Side-chain recognition between a minibinder and a bacterial NUDIX hydrolase

A tyrosine on a loop near the C-terminus of this bacterial NUDIX hydrolase offered a binder both an aromatic face and a polar hydroxyl. Beside it lay a largely hydrophobic stretch of β-sheet, bordered by a helix. The starting design, a 64-residue minibinder, laid two helices and their connecting loop across this surface. All structures and outcomes here were computed, and experiments might tell a different story.

Target sequence: MKNHVRTSVKAVIIQNNQILLQIKRDVLSQYAVLPGGGQHKGETLPEALRRECLEEINTDVEVGDLLFVRDYISDHHEFAEANGHVHELELLFACSLPEGYQPQAGEDPDPGQIGVSWVPLDQLDAVNLYPRVLRHYLLHLEDPQRPIYLGDVN

Starting binder: SLTEEEKEQILEELEETFREIAAKWEELIKELPGNKGLEKAHKQWKKEMRKTYNEVKEALEEQQ

Predicted complex (target, then binder):
């Protein structure tokens, strides 16, 4: 059996009109993503997110409301001779930080992570935030008409 | 153009994919019971999958 739907969790941490992001670099570009990652067997969703935040940004977090859900269906998770589909359902939670936290990397940062930074919400394009749709929806969290399910986006 | 067998296979693979994703949604709903946002997202996902299935089916029928 080759097809599994994975769960990932991401932290939306907003203070003073800024969001806390991991800054990453690949061979050609620099980009930003939310802290978080895959849920391990045996973890609840908050446990996974707290573990990921400790690993990546060196802090515990308080996990709040679910803000968004997105799918990712990618041929990046299929090889030519493997015909399974790799699919992630990613849940994005509002999170809060302990008092006095200063942006810093954790002891097990993601591959390609080069920093952790507060980014003003009006500069999400400039830092190349992914998934791209969040550049819009993070500015409008108070909109009662906003979607919770964002579709298959990146 | 596709044979009838190839059209059936495409739809079967699509249904299998949707079934796997649906099972994951059920797991998440059990993990976050009563979460209104997740319930809303699940309903929207189901609606989009029905639309996708019907669009694929219609496109395949037009391949006649």
């Amino acid at each position: 059996m080759k097809n599994h739907v994975r769960t990932s969790v991401k932290a939306v941490i907003i203070q003073n009109n800024q969001i806390l992001l991991q800054i990453k670099r690949d061979v050609l570009s620099q980009y930003a993503v939310l802290p978080g990652g895959g849920q391990h067997k045996g973890e609840t969703l908050p446990e996974a997110l707290r573990r990921e935040c400790l690993e990546e940004i060196n802090t515990d977090v308080e996990v709040g409301d679910l803000l968004f859900v997105r799918d990712y269906i990618s041929d990046h998770h299929e090889f030519a001779e493997a015909n399974g589909h790799v699919h992630e359902l990613e849940l994005l939670f509002a999170c809060s930080l302990p008092e006095g936290y200063q942006p810093q990397a954790g002891e097990d940062p993601d591959p390609g992570q080069i920093g952790v930074s507060w980014v003003p919400l009006d500069q999400l394009d400039a830092v190349n935030l992914y998934p791209r749709v969040l550049r819009h929806y993070l500015l409008h969290l108070e909109d009662p008409q906003r979607p919770i399910y964002l579709g298959d986006v990146n | 153009s596709l044979t009838e067998e190839e059209k059936e296979q495409i739809l079967e693979e699509l249904e299998e994919t949707f079934r796997e994703i649906a099972a994951k949604w059920e797991e998440l709903i059990k993990e976050l019971p009563g979460n209104k946002g997740l319930e809303k997202a699940h309903k929207q996902w189901k609606k989009e999958m029905r639309k996708t299935y019907n669009e694929v089916k219609e496109a395949l029928e037009e391949q006649q």

Each variant was built on the running best, initially the starting design, and compared with it. All substitutions were in the binder.

(1) Asparagine in place of Leu32, with tyrosine in place of Lys40, seemed to diminish predicted affinity. Loop residue Leu32 had rested against the target's Leu45 and Phe93, while Lys40 only grazed the target. The variant could not be placed reliably, but a polar amide plausibly suited that oily patch poorly.

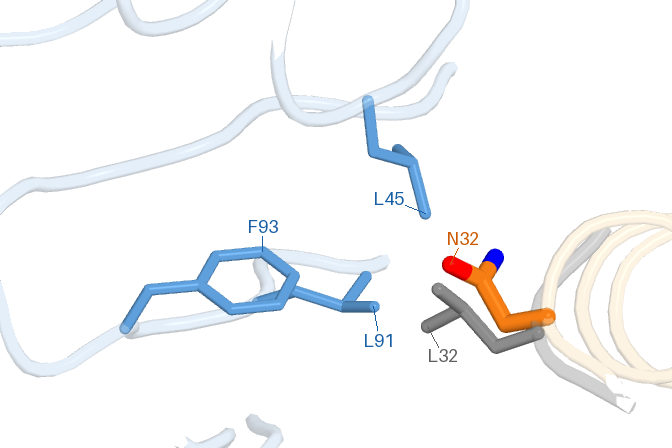
Asparagine in place of Leu32, overlaid on the earlier pose, with the old side chain gray, the new one orange and target Leu45, Leu91 and Phe93 blue. The close-ups each come from a single predicted structure, whose polar contacts are dashed; the description keeps to bonds found in a majority of the models.

(2) In the variant with glutamine in place of Glu20 and phenylalanine in place of Asn35, modelled recognition was poorer than in the running best. Glu20 had met the target's Asn3, and Asn35 had brushed its Leu66. No dependable complex emerged to show which change mattered.

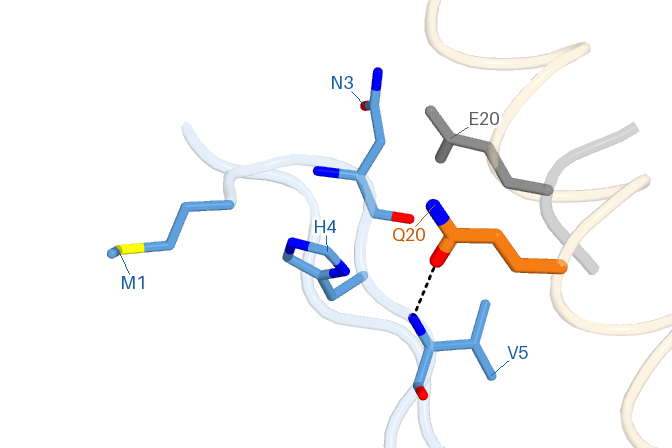
Glutamine in place of Glu20, near target Asn3 and Val5.

(3) For glutamate in place of Lys24 and threonine in place of Leu32, the takeaway was that predicted binding deteriorated. Lys24, on the first helix, had lain along the target's Val5 and Leu89 and hydrogen-bonded to its Thr7. The new arrangement was uncertain, though both replacements were shorter and offered less hydrocarbon to bury.

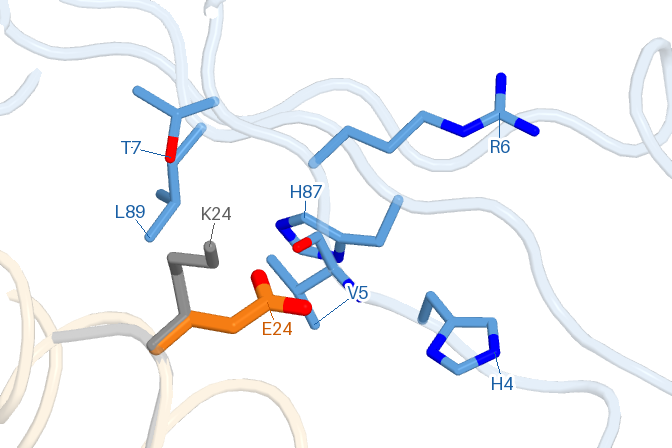
Glutamate in place of Lys24, overlaid on the earlier pose beside target Val5, Thr7 and Leu89.

(4) With isoleucine introduced in place of Gln44, computed affinity fell. This second-helix glutamine had leaned on the target's Tyr149, the loop tyrosine. No trustworthy pose resulted, and a branched side chain unable to hydrogen-bond may have fitted that loop badly.

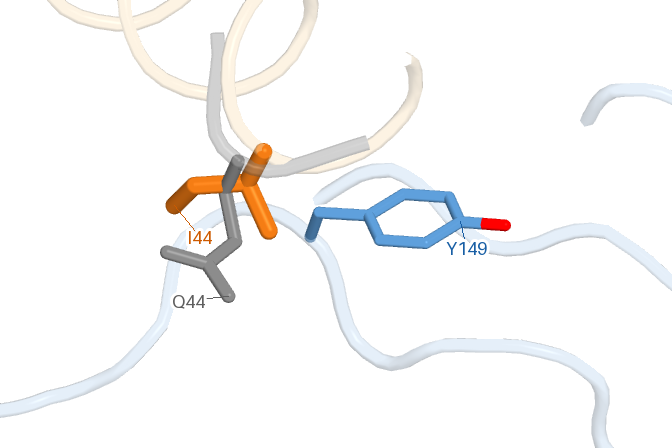
Isoleucine in place of Gln44, beside target Tyr149.

(5) What happened with arginine in place of Lys24 was that predicted binding went down, leaving the placement in doubt. Positive charge was therefore not enough. Arginine's broad guanidinium perhaps could not reproduce lysine's fit among the target's Val5, Thr7 and Leu89.

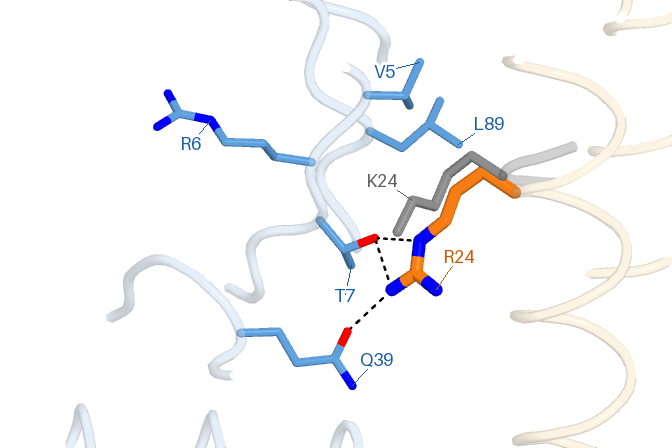
Arginine in place of Lys24, near target Val5, Thr7 and Leu89.

(6) Alanine in place of Glu5, with leucine in place of Lys24, appeared to weaken modelled affinity. Glu5 had made no lasting contact, so suspicion fell on position 24, although the pose was unresolved. Leucine kept hydrophobic bulk but could not hydrogen-bond to the target's Thr7.

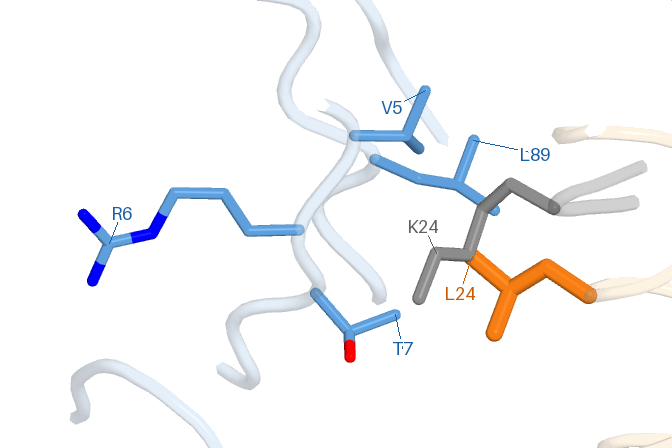
Leucine in place of Lys24, near target Val5, Thr7 and Leu89.

(7) In the variant with asparagine in place of Glu20 and isoleucine in place of Leu38, predicted recognition was poorer, with no settled binding mode. The original residues had touched the target's Asn3 and Leu66, respectively. Both replacements generally favor helices less, which may have contributed.

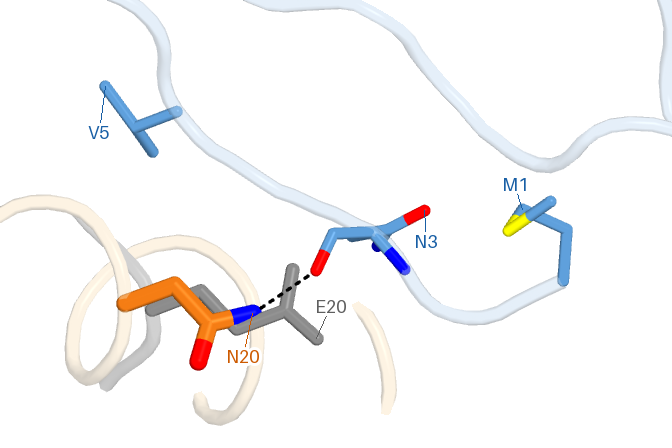
Asparagine in place of Glu20, near target Asn3 and Val5.

(8) For leucine in place of Ile21 and alanine in place of Glu48, the computed verdict was that binding deteriorated. Ile21 had contacted the target's His87, and Glu48 its Tyr149. Shortening residue 48 may have uncovered the tyrosine, but the model was too uncertain to separate the effects.

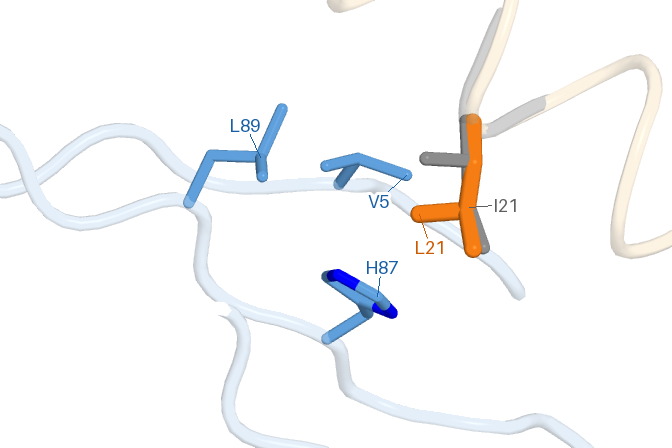
Leucine in place of Ile21, overlaid on the earlier pose beside target Val5, His87 and Leu89.

(9) With glutamine in place of Glu31 and asparagine in place of Leu32, predicted affinity fell. Glu31 had hydrogen-bonded to the target's Gln39 and the backbone of its Leu45. No clear pose was found, and the loss shared with the first variant hinted at the cost of a polar residue 32.

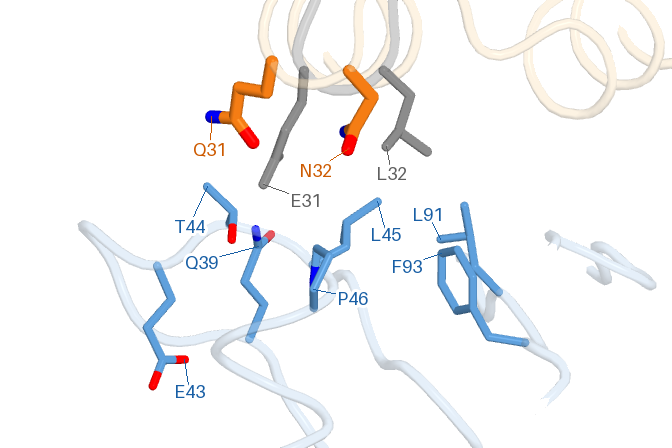
Glutamine and asparagine in place of Glu31 and Leu32, near target Gln39, Leu45 and Phe93.

(10) What happened with alanine in place of Gly37 was that modelled binding went up. Glycine had scarcely reached the target's Leu66 and Ile148, whereas the added methyl settled against Leu66. The binder's Gln44 also gained a hydrogen bond to the backbone of target Ile148. Alanine probably filled a small gap and steadied the second helix. This variant became the running best.

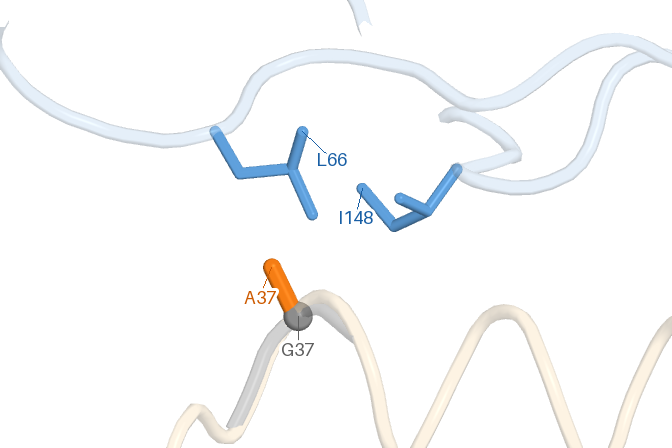
Alanine in place of Gly37, beside target Leu66 and Ile148.

(11) Asparagine in place of Leu38, with isoleucine in place of Gln44, seemed to diminish predicted affinity sharply. Leu38 had covered the target's Leu66, and Gln44 had been hydrogen-bonding to the backbone of its Ile148 and Tyr149. The complex became indeterminate, plausibly because a hydrophobic contact turned polar while a polar one turned hydrophobic.

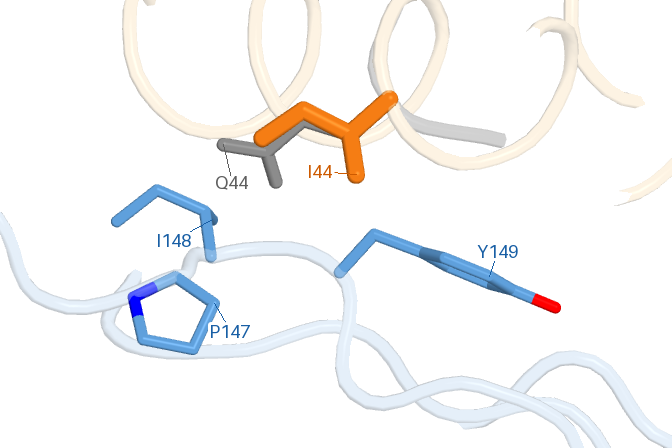
Isoleucine in place of Gln44, overlaid on the earlier pose beside target Pro147, Ile148 and Tyr149.

(12) In the variant with alanine in place of Glu20 and valine in place of Ile21, computed recognition improved over the running best. Alanine still touched the target's Asn3 but gave up the hydrogen bond glutamate had made there. Valine, like isoleucine in the running best, only skimmed the target's Val5, Asp71 and His87. These contacts did not explain the gain. Both substitutions were carried forward.

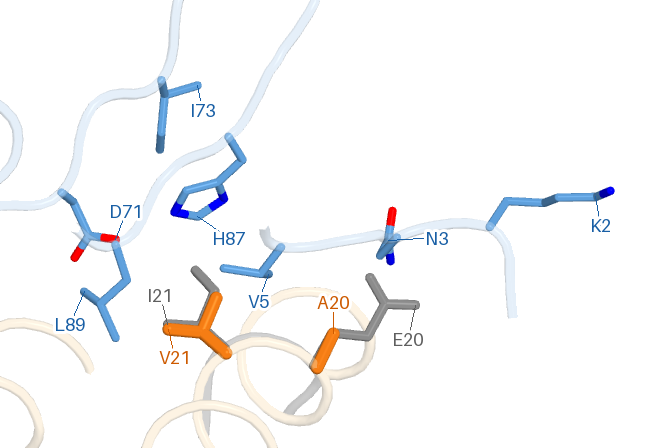
Alanine and valine in place of Glu20 and Ile21, near target Asn3, Val5, Asp71 and His87.

(13) For lysine in place of Leu28 and serine in place of Trp45, the takeaway was that predicted binding deteriorated greatly. Leu28 had nestled among the target's Leu45, Leu89 and Leu91, and Trp45 against its Tyr149. No credible pose remained. Putting charge among leucines and removing an aromatic partner could each have been costly.

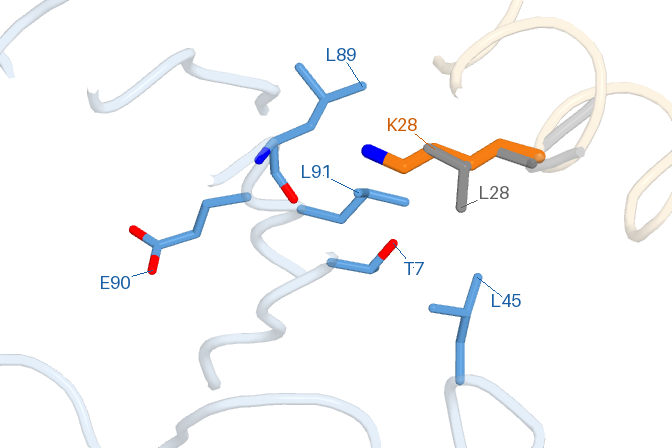
Lysine in place of Leu28, overlaid on the earlier pose among target Leu45, Leu89 and Leu91.

(14) With alanine in place of Lys24 and phenylalanine in place of Leu32, modelled affinity fell steeply, and the binder's position became unclear. Alanine presumably lacked lysine's reach across the target's Val5 and Leu89, while phenylalanine may have crowded its Leu45 and Phe93.

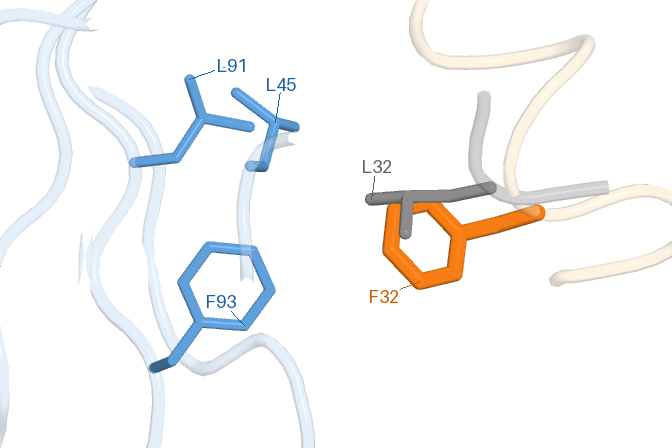
Phenylalanine in place of Leu32, near target Leu45, Leu91 and Phe93.

(15) What happened with phenylalanine in place of Trp45 was that predicted binding went down. The smaller ring still met the target's Tyr149. Elsewhere, the binder's Val21 gained contact with target His87, while its Leu32 lost target Phe93, suggesting that the larger indole helped seat the whole binder.

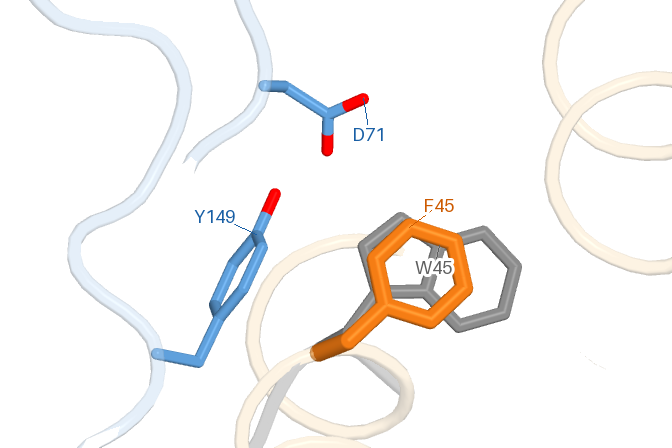
Phenylalanine in place of Trp45, near target Asp71 and Tyr149.

(16) Glycine in place of Glu31 seemed to leave predicted affinity about intact. Glutamate had touched the target's Leu45 and hydrogen-bonded to its backbone, whereas glycine made no persistent contact. Those interactions apparently added little net benefit, but the running best stayed unchanged.

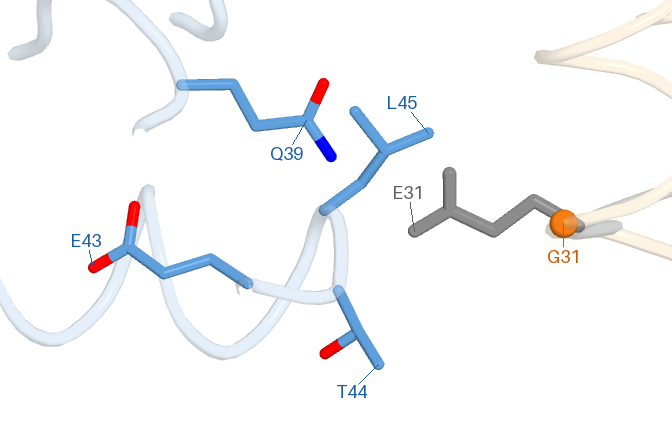
Glycine in place of Glu31, near target Gln39, Thr44 and Leu45.

(17) In the variant with phenylalanine in place of Trp25 and glutamine in place of Glu31, modelled recognition improved. Phenylalanine kept tryptophan's contacts with the target's Val69 and Leu89, though both it and the binder's Gln44 ceased to press against Tyr149. Glutamine stayed against target Leu45 but hydrogen-bonded to target Gln39 instead of the Leu45 backbone. A smaller ring or a neutral amide may have fitted more easily, but neither was tested alone. Both were kept.

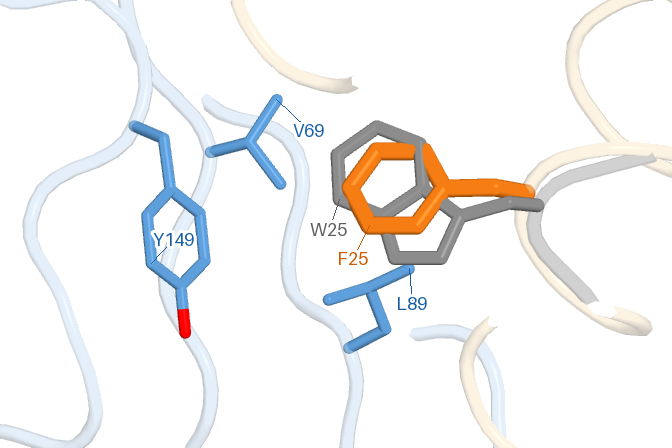
Phenylalanine in place of Trp25, near target Val69, Leu89 and Tyr149.

This last variant was the best overall, carrying Ala20, Val21, Phe25, Gln31 and Ala37. Its interface was modelled with confidence, and it was predicted to bind far better than the starting design.

Final binder: SLTEEEKEQILEELEETFRAVAAKFEELIKQLPGNKALEKAHKQWKKEMRKTYNEVKEALEEQQ

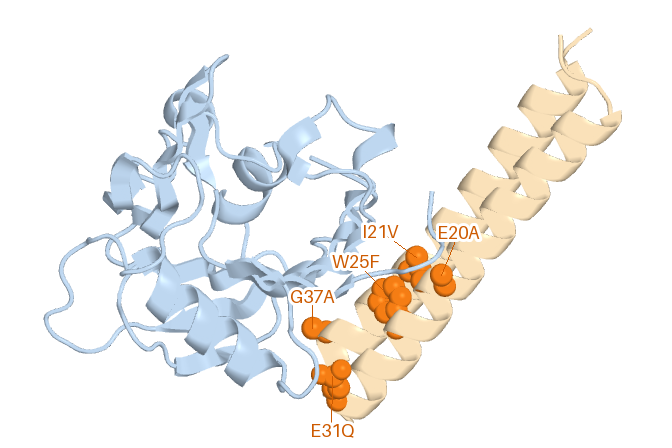
The final complex, with the target pale blue, the binder pale orange and the side chains that differ from the start as orange spheres.

The predictions favored a hydrophobic center held by a few polar anchors. Binder leucines at 28 and 32 covered the target's Leu45, Leu91 and Phe93, with Phe25 over its Val69 and Leu89. Ala37 and Leu38 met the target's Leu66, and Ala41, Trp45 and Glu48 flanked its Tyr149. As anchors, the models preferred Lys24, reaching the target's Val5 and Thr7, and Gln44, bonding to the backbone of its tyrosine loop. Smaller residues at 20 and 21 were favored as a pair, and position 31 appeared tolerant.

Single substitutions argued against arginine at 24, glycine at 37, isoleucine at 44 and phenylalanine at 45. On the weaker evidence of paired substitutions, the predictions also disfavored other replacements for Lys24, polar or charged residues at 28, 32 and 38, and an aromatic ring at 32.